# Side-chain substitutions in a minibinder against a *Priestia* IrrE-like protein

The target was an IrrE N-terminal-like domain-containing protein from *Priestia*, and the sequence used may represent just one of its domains.

Target sequence: MDYQYVPTHLEEWISKEYIKRQILTPEDLTIDNIAECFHLDVIIRDGRVYSVEIDGEFVIFLRDEENPQRQKEKFFHELCHILIHSGRQTNMPLLLRELQENQAENFVKYASLPYHMLSYIKEDDVYYTSELFNISVNICRDRMFSVQARKPYKRGYIFHQLVPALSRC

The site comprised strands bearing hydrophobic and charged side chains, together with loops and a short stretch of helix. The binder had 75 residues and met the target with its first two helices.

Starting binder: KKNLKERLLKILKQLIKDLKKIKENGGKNPDGISEEMRELIDNVLEDVEKYVTDDDIEIIELAAEVEELLRELEQ

Computed backbone of the complex, before any changes:
Amino acid sequence: MDYQYVPTHLEEWISKEYIKRQILTPEDLTIDNIAECFHLDVIIRDGRVYSVEIDGEFVIFLRDEENPQRQKEKFFHELCHILIHSGRQTNMPLLLRELQENQAENFVKYASLPYHMLSYIKEDDVYYTSELFNISVNICRDRMFSVQARKPYKRGYIFHQLVPALSRC
Amino acid sequence: KKNLKERLLKILKQLIKDLKKIKENGGKNPDGISEEMRELIDNVLEDVEKYVTDDDIEIIELAAEVEELLRELEQ
């Protein structure tokens, strides 16, 4: 088996949900498109960020921010609450357990730079990735570093042991 | 802004329904209002204060009813 990135269960699940809804390229990762695909209502105004379910419909309230990347980060955080805490996914006990261990930070990282879109990343240019995905350089750097660290080495020597340790989700 | 007021109205109606149910059940239950519900009410009322005007009579009346129900439940 060649050195290919192996996604975590959460990464795989997020990409599966995106692909089901035709969220396939970085251009598809806009707040408006994701909200439409997941049947969410998004309201942007000067106020606190929160989400609520009304009659089976979800509404996300976002702060009118000067920084669109931070607004997008907050959107993914609320999306985590909706997708994970609503209890609407079948056979969720394992996935829920992993999220409790990985925290919302992992969800935001994986939802903003999904596994099935990793081919769009330039490994040596975090600013290109940040611009393409419209997310902060810090999230991009963390995601890209984790992807490189988790590529399994082709031969099984001491560096193979190190790679699994670096990829703890 | 028009969509915001429509959503606030729906949320307030649901909150009143939920709070009345808690009142009917929670007269014997000290766990009546969850922290999550209290935080939601605070967030919604803050948005009402910021964006709802004197012309929005129904929203104002529902917000006042939510506040009254909260006072009754905190007794």

All structures and effects below were computed: each verdict came from a model's assessment of the predicted interface, with no assay behind it. Every variant carried two substitutions in the binder and was compared with the baseline, the best design up to that point.

## Serine in place of Leu8, asparagine in place of Glu46

This variant was predicted to bind far more weakly and was discarded. Leu8, in helix 1, had only grazed target Tyr50, while Glu46, in helix 2, had formed a salt bridge with target Arg48. The variant could not be placed reliably on the target. Asparagine lacks the charge for that bridge, and serine may have disturbed the binder's own hydrophobic packing.

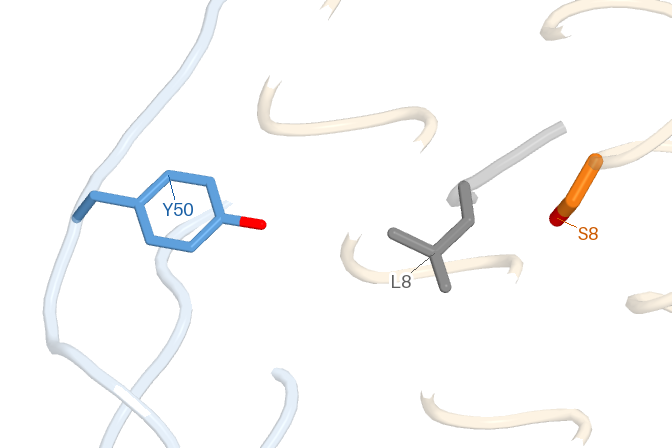
Serine in place of Leu8 near target Tyr50, with the old side chain gray, the new one orange and the target blue. Dashes in these pictures mark polar contacts in a single prediction; the description keeps to bonds found in a majority of the models.

## Glutamate in place of Leu8, aspartate in place of Lys50

Computed binding went down sharply, so the baseline stood. Lys50, in helix 2, had made a salt bridge with target Asp46 and a hydrogen bond to its backbone. No dependable complex emerged for the variant. Aspartate probably repelled target Asp46, and glutamate may have put a charge where hydrophobic character was needed.

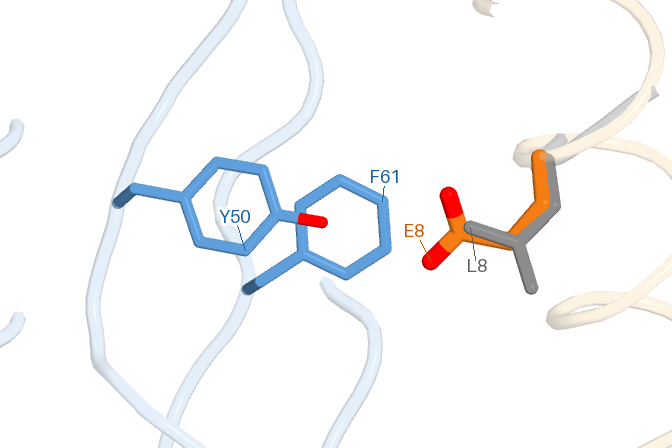
Glutamate in place of Leu8, with target Tyr50 and Phe61.

## Threonine in place of Ile11, tyrosine in place of Asp47

The pair was predicted to be strongly deleterious and was dropped. Ile11, in helix 1, had rested against target Val52, Ile54 and Phe61, a hydrophobic patch on the strands. Asp47, in helix 2, had formed a salt bridge with target Arg45 and a hydrogen bond with target Tyr50. The new binding geometry was uncertain, but threonine was plausibly too polar for the patch, and bulky, neutral tyrosine a poor substitute for a carboxylate.

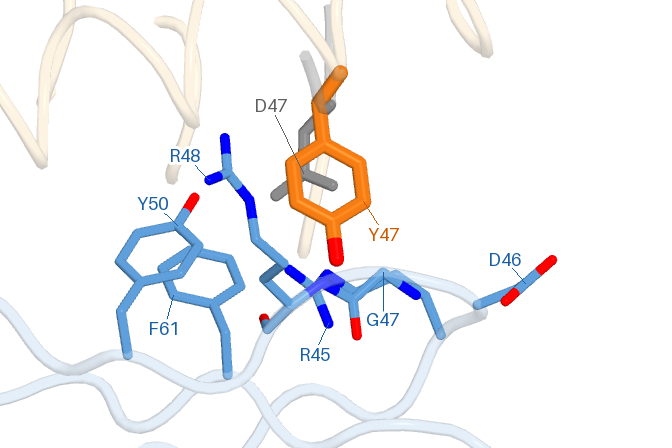
Tyrosine in place of Asp47, with target residues including Arg45, Asp46 and Tyr50.

## Phenylalanine in place of Glu36, tyrosine in place of Met37

This variant outperformed the starting design in silico and became the baseline. Neither original helix 2 residue had held a consistent contact with the target. Now Phe36 lay against target Met92 and Arg97, and Tyr37 against target Thr90. The broad aromatic rings probably helped by extending the interface, although their separate contributions were unresolved.

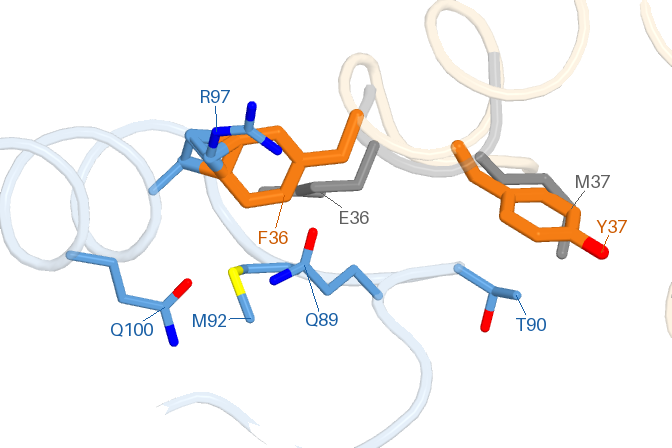
Phenylalanine in place of Glu36 and tyrosine in place of Met37, with target residues including Thr90, Met92 and Arg97.

## Histidine in place of Asn3, proline in place of Val44

These substitutions were predicted to weaken binding greatly, and neither was kept. Asn3, in a loop, had brushed target Ile43, and Val44 had packed against target Tyr50. The variant had no trustworthy placement. Proline lacks the backbone amide hydrogen that a helix relies on, so distortion of helix 2 was a likely cause.

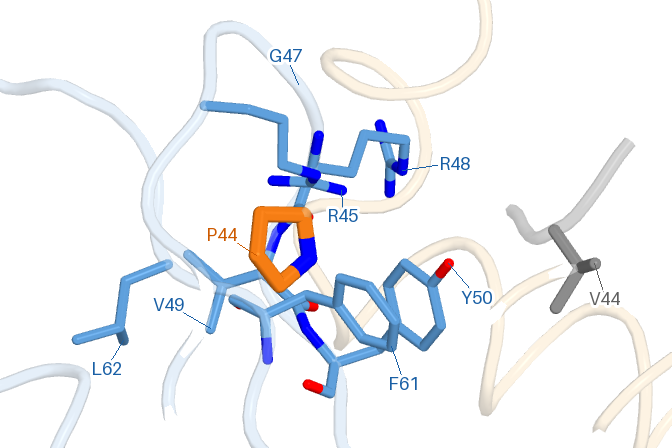
Proline in place of Val44, with target residues including Arg45, Tyr50 and Phe61.

## Lysine in place of Tyr37, tyrosine in place of Lys50

The variant underperformed in silico and was set aside. Lys37 lost the contact that Tyr37 had made with target Thr90. Farther along helix 2, the binder's new Tyr50 only skimmed target Asp46, giving up lysine's salt bridge and hydrogen bond. Either loss could have explained the decline.

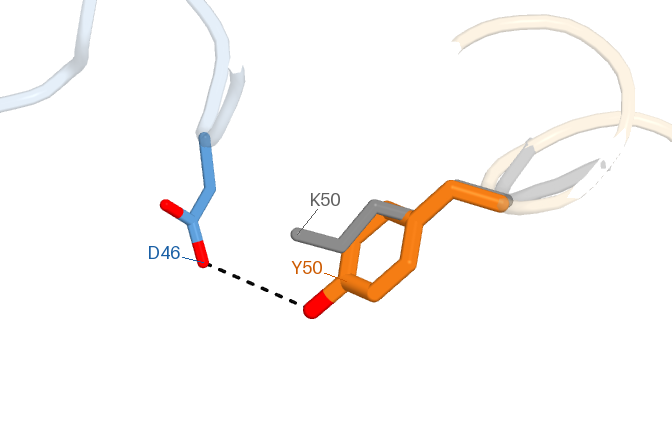
Tyrosine in place of Lys50, with target Asp46.

## Methionine in place of Ser34, glutamate in place of Asp47

Computed binding fell steeply, and the baseline was retained. Ser34, in the loop before helix 2, had hydrogen-bonded to the backbone of target Thr90 and nestled against target Asn91 and Met92. The variant's position on the target was unresolved. Methionine is larger and lacks serine's hydroxyl, while glutamate, despite keeping the charge, may have been too long to engage target Arg45 and Tyr50 as Asp47 had.

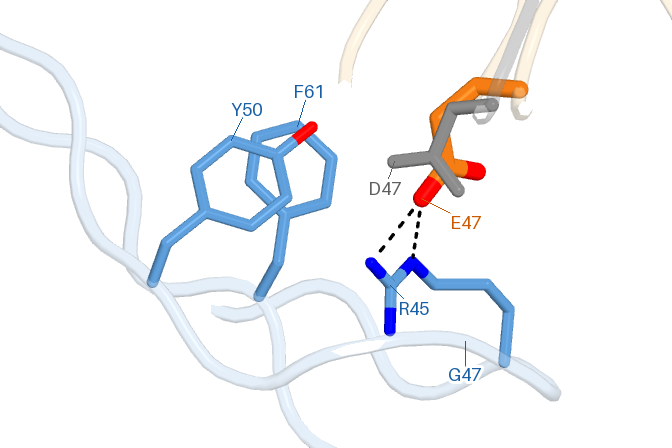
Glutamate in place of Asp47, with target Arg45, Gly47, Tyr50 and Phe61.

## Alanine in place of Arg7, tyrosine in place of Phe36

Together these were predicted to be neutral, and they were not adopted. Arg7, in helix 1, had formed a salt bridge with target Asp41, whereas alanine made only glancing contacts with target Ile43, Ile54 and Phe61. Tyr36 stayed against target Arg97 and exchanged target Met92 for Gln89. The salt bridge therefore seemed dispensable, unless tyrosine compensated for its loss.

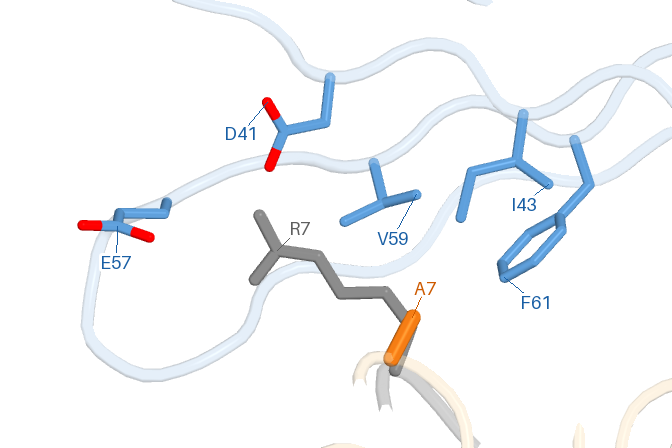
Alanine in place of Arg7, with target residues including Asp41, Ile43 and Phe61.

## Glutamine in place of Asn29, tyrosine in place of Glu35

Computed binding was essentially unchanged, and the baseline stayed. Loop position 29 had no lasting target contact with either side chain, and position 35, in helix 2, only grazed target Leu94 before and after. Both appeared peripheral. Elsewhere, binder Asn43 lost its hydrogen bond to target Arg48 at no evident cost.

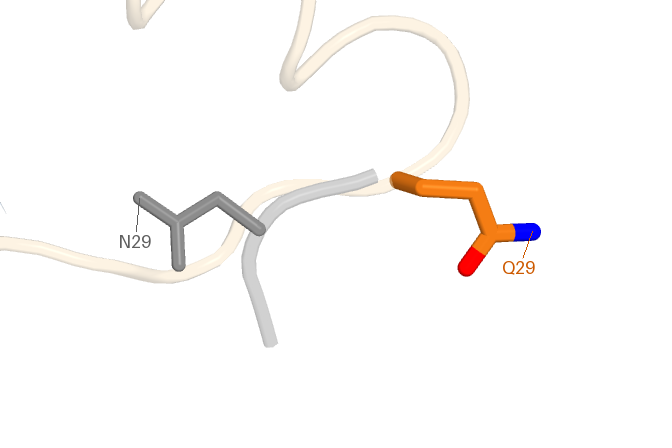
Glutamine in place of Asn29, with no target residue near enough to draw.

## Phenylalanine in place of Leu15, alanine in place of Asn43

This variant was predicted to bind more tightly, and both substitutions were carried forward. Position 15, in helix 1, made no persistent target contact in either form. In helix 2, Ala43 kept the contact with target Tyr50 and packed against target Arg48 instead of hydrogen-bonding to it. Small, helix-favoring alanine may have fitted more snugly, or phenylalanine may have steadied the binder internally.

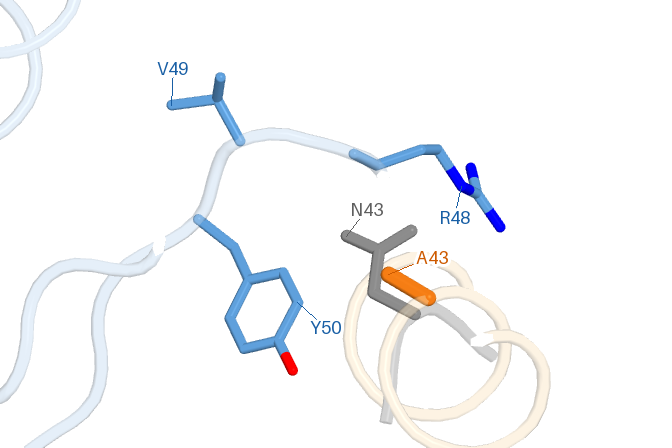
Alanine in place of Asn43, with target Arg48, Val49 and Tyr50.

## Alanine in place of Leu4, aspartate in place of Glu35

The pair was predicted to weaken binding and was rejected. Leu4, in helix 1, had reached both Ile43 and Phe61 of the target, but alanine reached only Ile43. Position 35 merely traded a faint contact with target Leu94 for one with Arg97, leaving reduced hydrophobic packing as the likelier explanation.

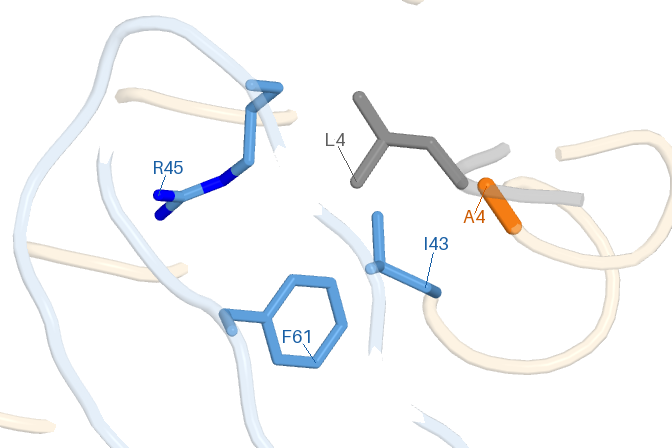
Alanine in place of Leu4, with target Ile43, Arg45 and Phe61.

## Arginine in place of both Lys1 and Lys10

The predicted effect was neutral, so both lysines remained. The binder's first residue made no regular target contact either way. Arg10, in helix 1, kept lysine's contact with target Ile54 and added salt bridges to target Asp55 and Glu57. Salt bridges exposed to water often contribute little, and any gain may have been offset as binder Arg7 and Ser34 lost contact with target Val59 and Met92, respectively.

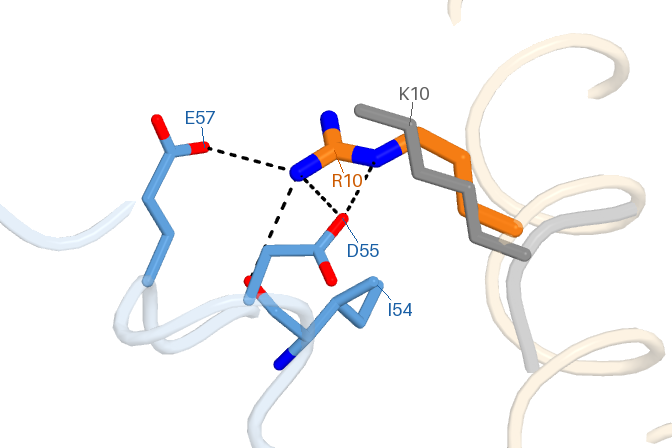
Arginine in place of Lys10, with target Ile54, Asp55 and Glu57.

## Alanine in place of Lys10, glycine in place of Asp55

Computed binding went up, making this variant the baseline. Lys10 had leaned on target Ile54, whereas alanine only brushed target Ile54 and Asp55. The binder's own position 55, in a loop, had no sustained target contact as aspartate or glycine. The contacts did not explain the improvement.

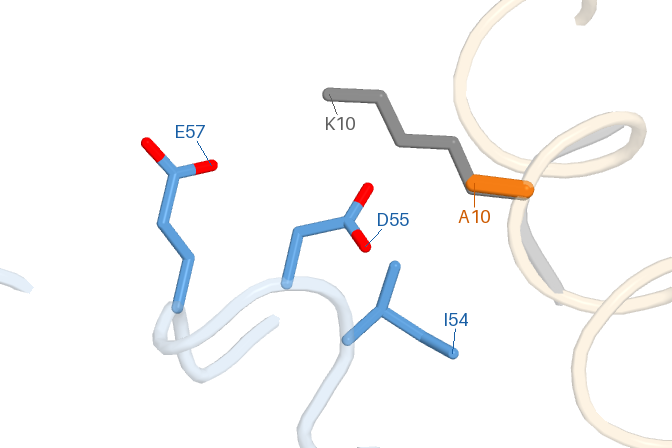
Alanine in place of Lys10, with target Ile54, Asp55 and Glu57.

## Glutamine in place of Tyr37, leucine in place of Ala43

This variant underperformed severely in silico and was discarded. Tyr37 had covered target Gln89 and Thr90, and Ala43 had sat against target Arg48 and Tyr50. No reliable arrangement of the new complex was found. Glutamine removed the aromatic surface, and leucine may have crowded a space suited to a small residue.

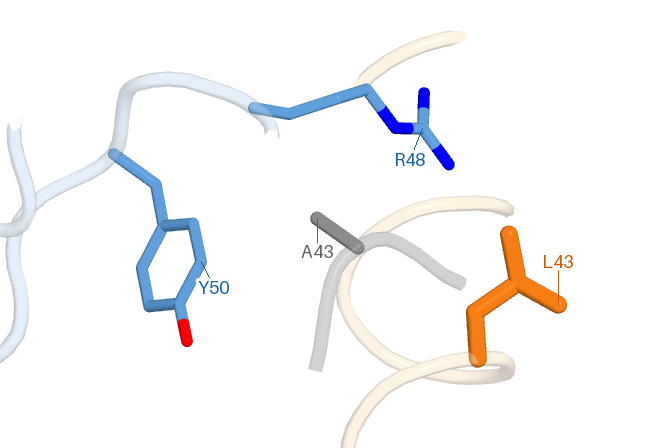
Leucine in place of Ala43, with target Arg48 and Tyr50.

## Valine in place of Ile11, isoleucine in place of Leu40

The variant was predicted to bind more weakly, leaving the baseline in place. Val11 still met target Val52, Ile54 and Phe61, but position 40, in helix 2, left target Tyr50 and Val52 for Gln89. Binder Ser34 also lost a hydrogen bond to target Thr90. Although some contacts formed elsewhere, small differences in length and branching apparently unsettled the fit.

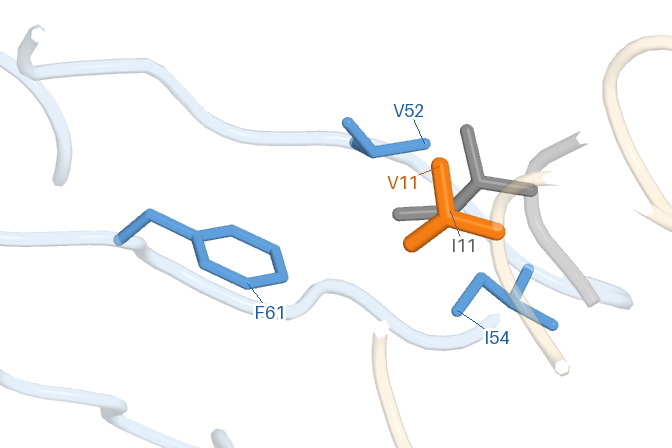
Valine in place of Ile11, with target Val52, Ile54 and Phe61.

## Glutamine in place of Leu8, glutamate in place of Asp18

These helix 1 substitutions were predicted to be highly deleterious and were dropped. Gln8 grazed target Tyr50 as leucine had. Asp18 had formed a salt bridge with target Arg88 and touched Thr90, but the longer glutamate held neither contact. Binder Lys50 also lost its bonds to target Asp46, and binder Tyr51 its packing against target Arg45, suggesting that the disturbance spread to helix 2.

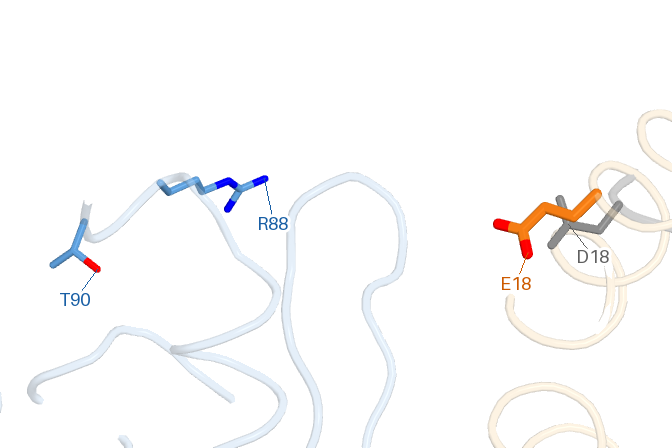
Glutamate in place of Asp18, with target Arg88 and Thr90.

## Phenylalanine in place of Leu4, histidine in place of Leu8

Computed binding went down, and neither substitution was kept. Phe4 retained target Ile43 and Phe61 and added Arg45, while His8 hydrogen-bonded to target Tyr50 and met Phe61. These added contacts did not account for the decline. As with the other polar replacements for Leu8, the cost may have lain in the binder's internal packing.

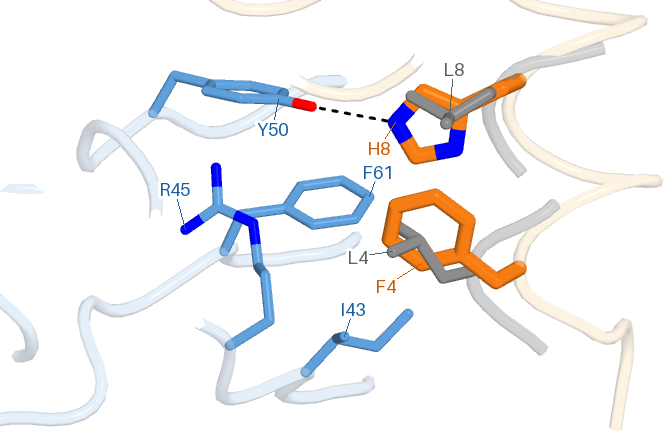
Phenylalanine in place of Leu4 and histidine in place of Leu8, with target Ile43, Arg45, Tyr50 and Phe61.

## The final design

The best design overall had alanine in place of both Lys10 and Asn43, phenylalanine in place of both Leu15 and Glu36, tyrosine in place of Met37, and glycine in place of Asp55. It was predicted to bind far more tightly than the starting design, and its interface was modelled with confidence.

Final binder: KKNLKERLLAILKQFIKDLKKIKENGGKNPDGISEFYRELIDAVLEDVEKYVTDGDIEIIELAAEVEELLRELEQ

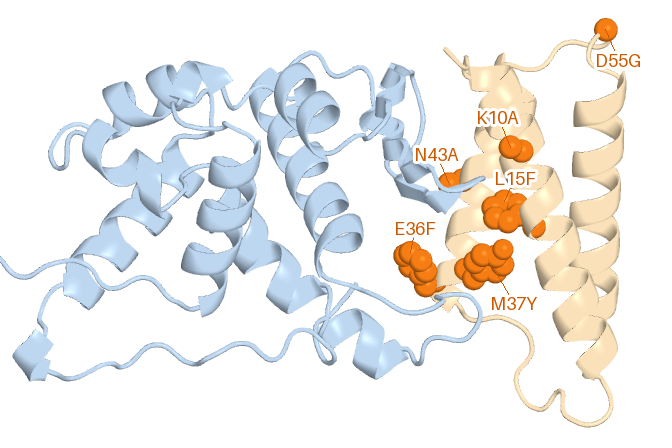
The final complex, with the target pale blue, the binder pale orange and side chains that differ from the start as orange spheres.

## What this target wants from a binder

Because substitutions came in pairs, preferences at single positions remained inferences. The predictions favored well-fitted hydrophobic side chains over the target's strands: binder Leu4 and Ile11 against target Ile43, Val52, Ile54 and Phe61, and binder Leu40, Val44 and a small Ala43 around target Tyr50. Aromatic rings at binder positions 36 and 37 extended the interface over target Gln89, Thr90 and Arg97, beside the binder's small, hydrogen-bonding Ser34.

Among charged residues, the predictions favored short carboxylates at binder positions 18 and 47, facing target Arg88 and Arg45 respectively, and lysine at position 50, facing target Asp46. Salt bridges from binder positions 7 and 10 appeared optional.

The predictions disfavored variants with polar residues at position 8, proline within helix 2, leucine at position 43 or no ring at position 37. Even conservative changes of length or branching at positions 11, 18, 40 and 47 accompanied weaker computed binding, and extra contacts alone did not ensure a gain.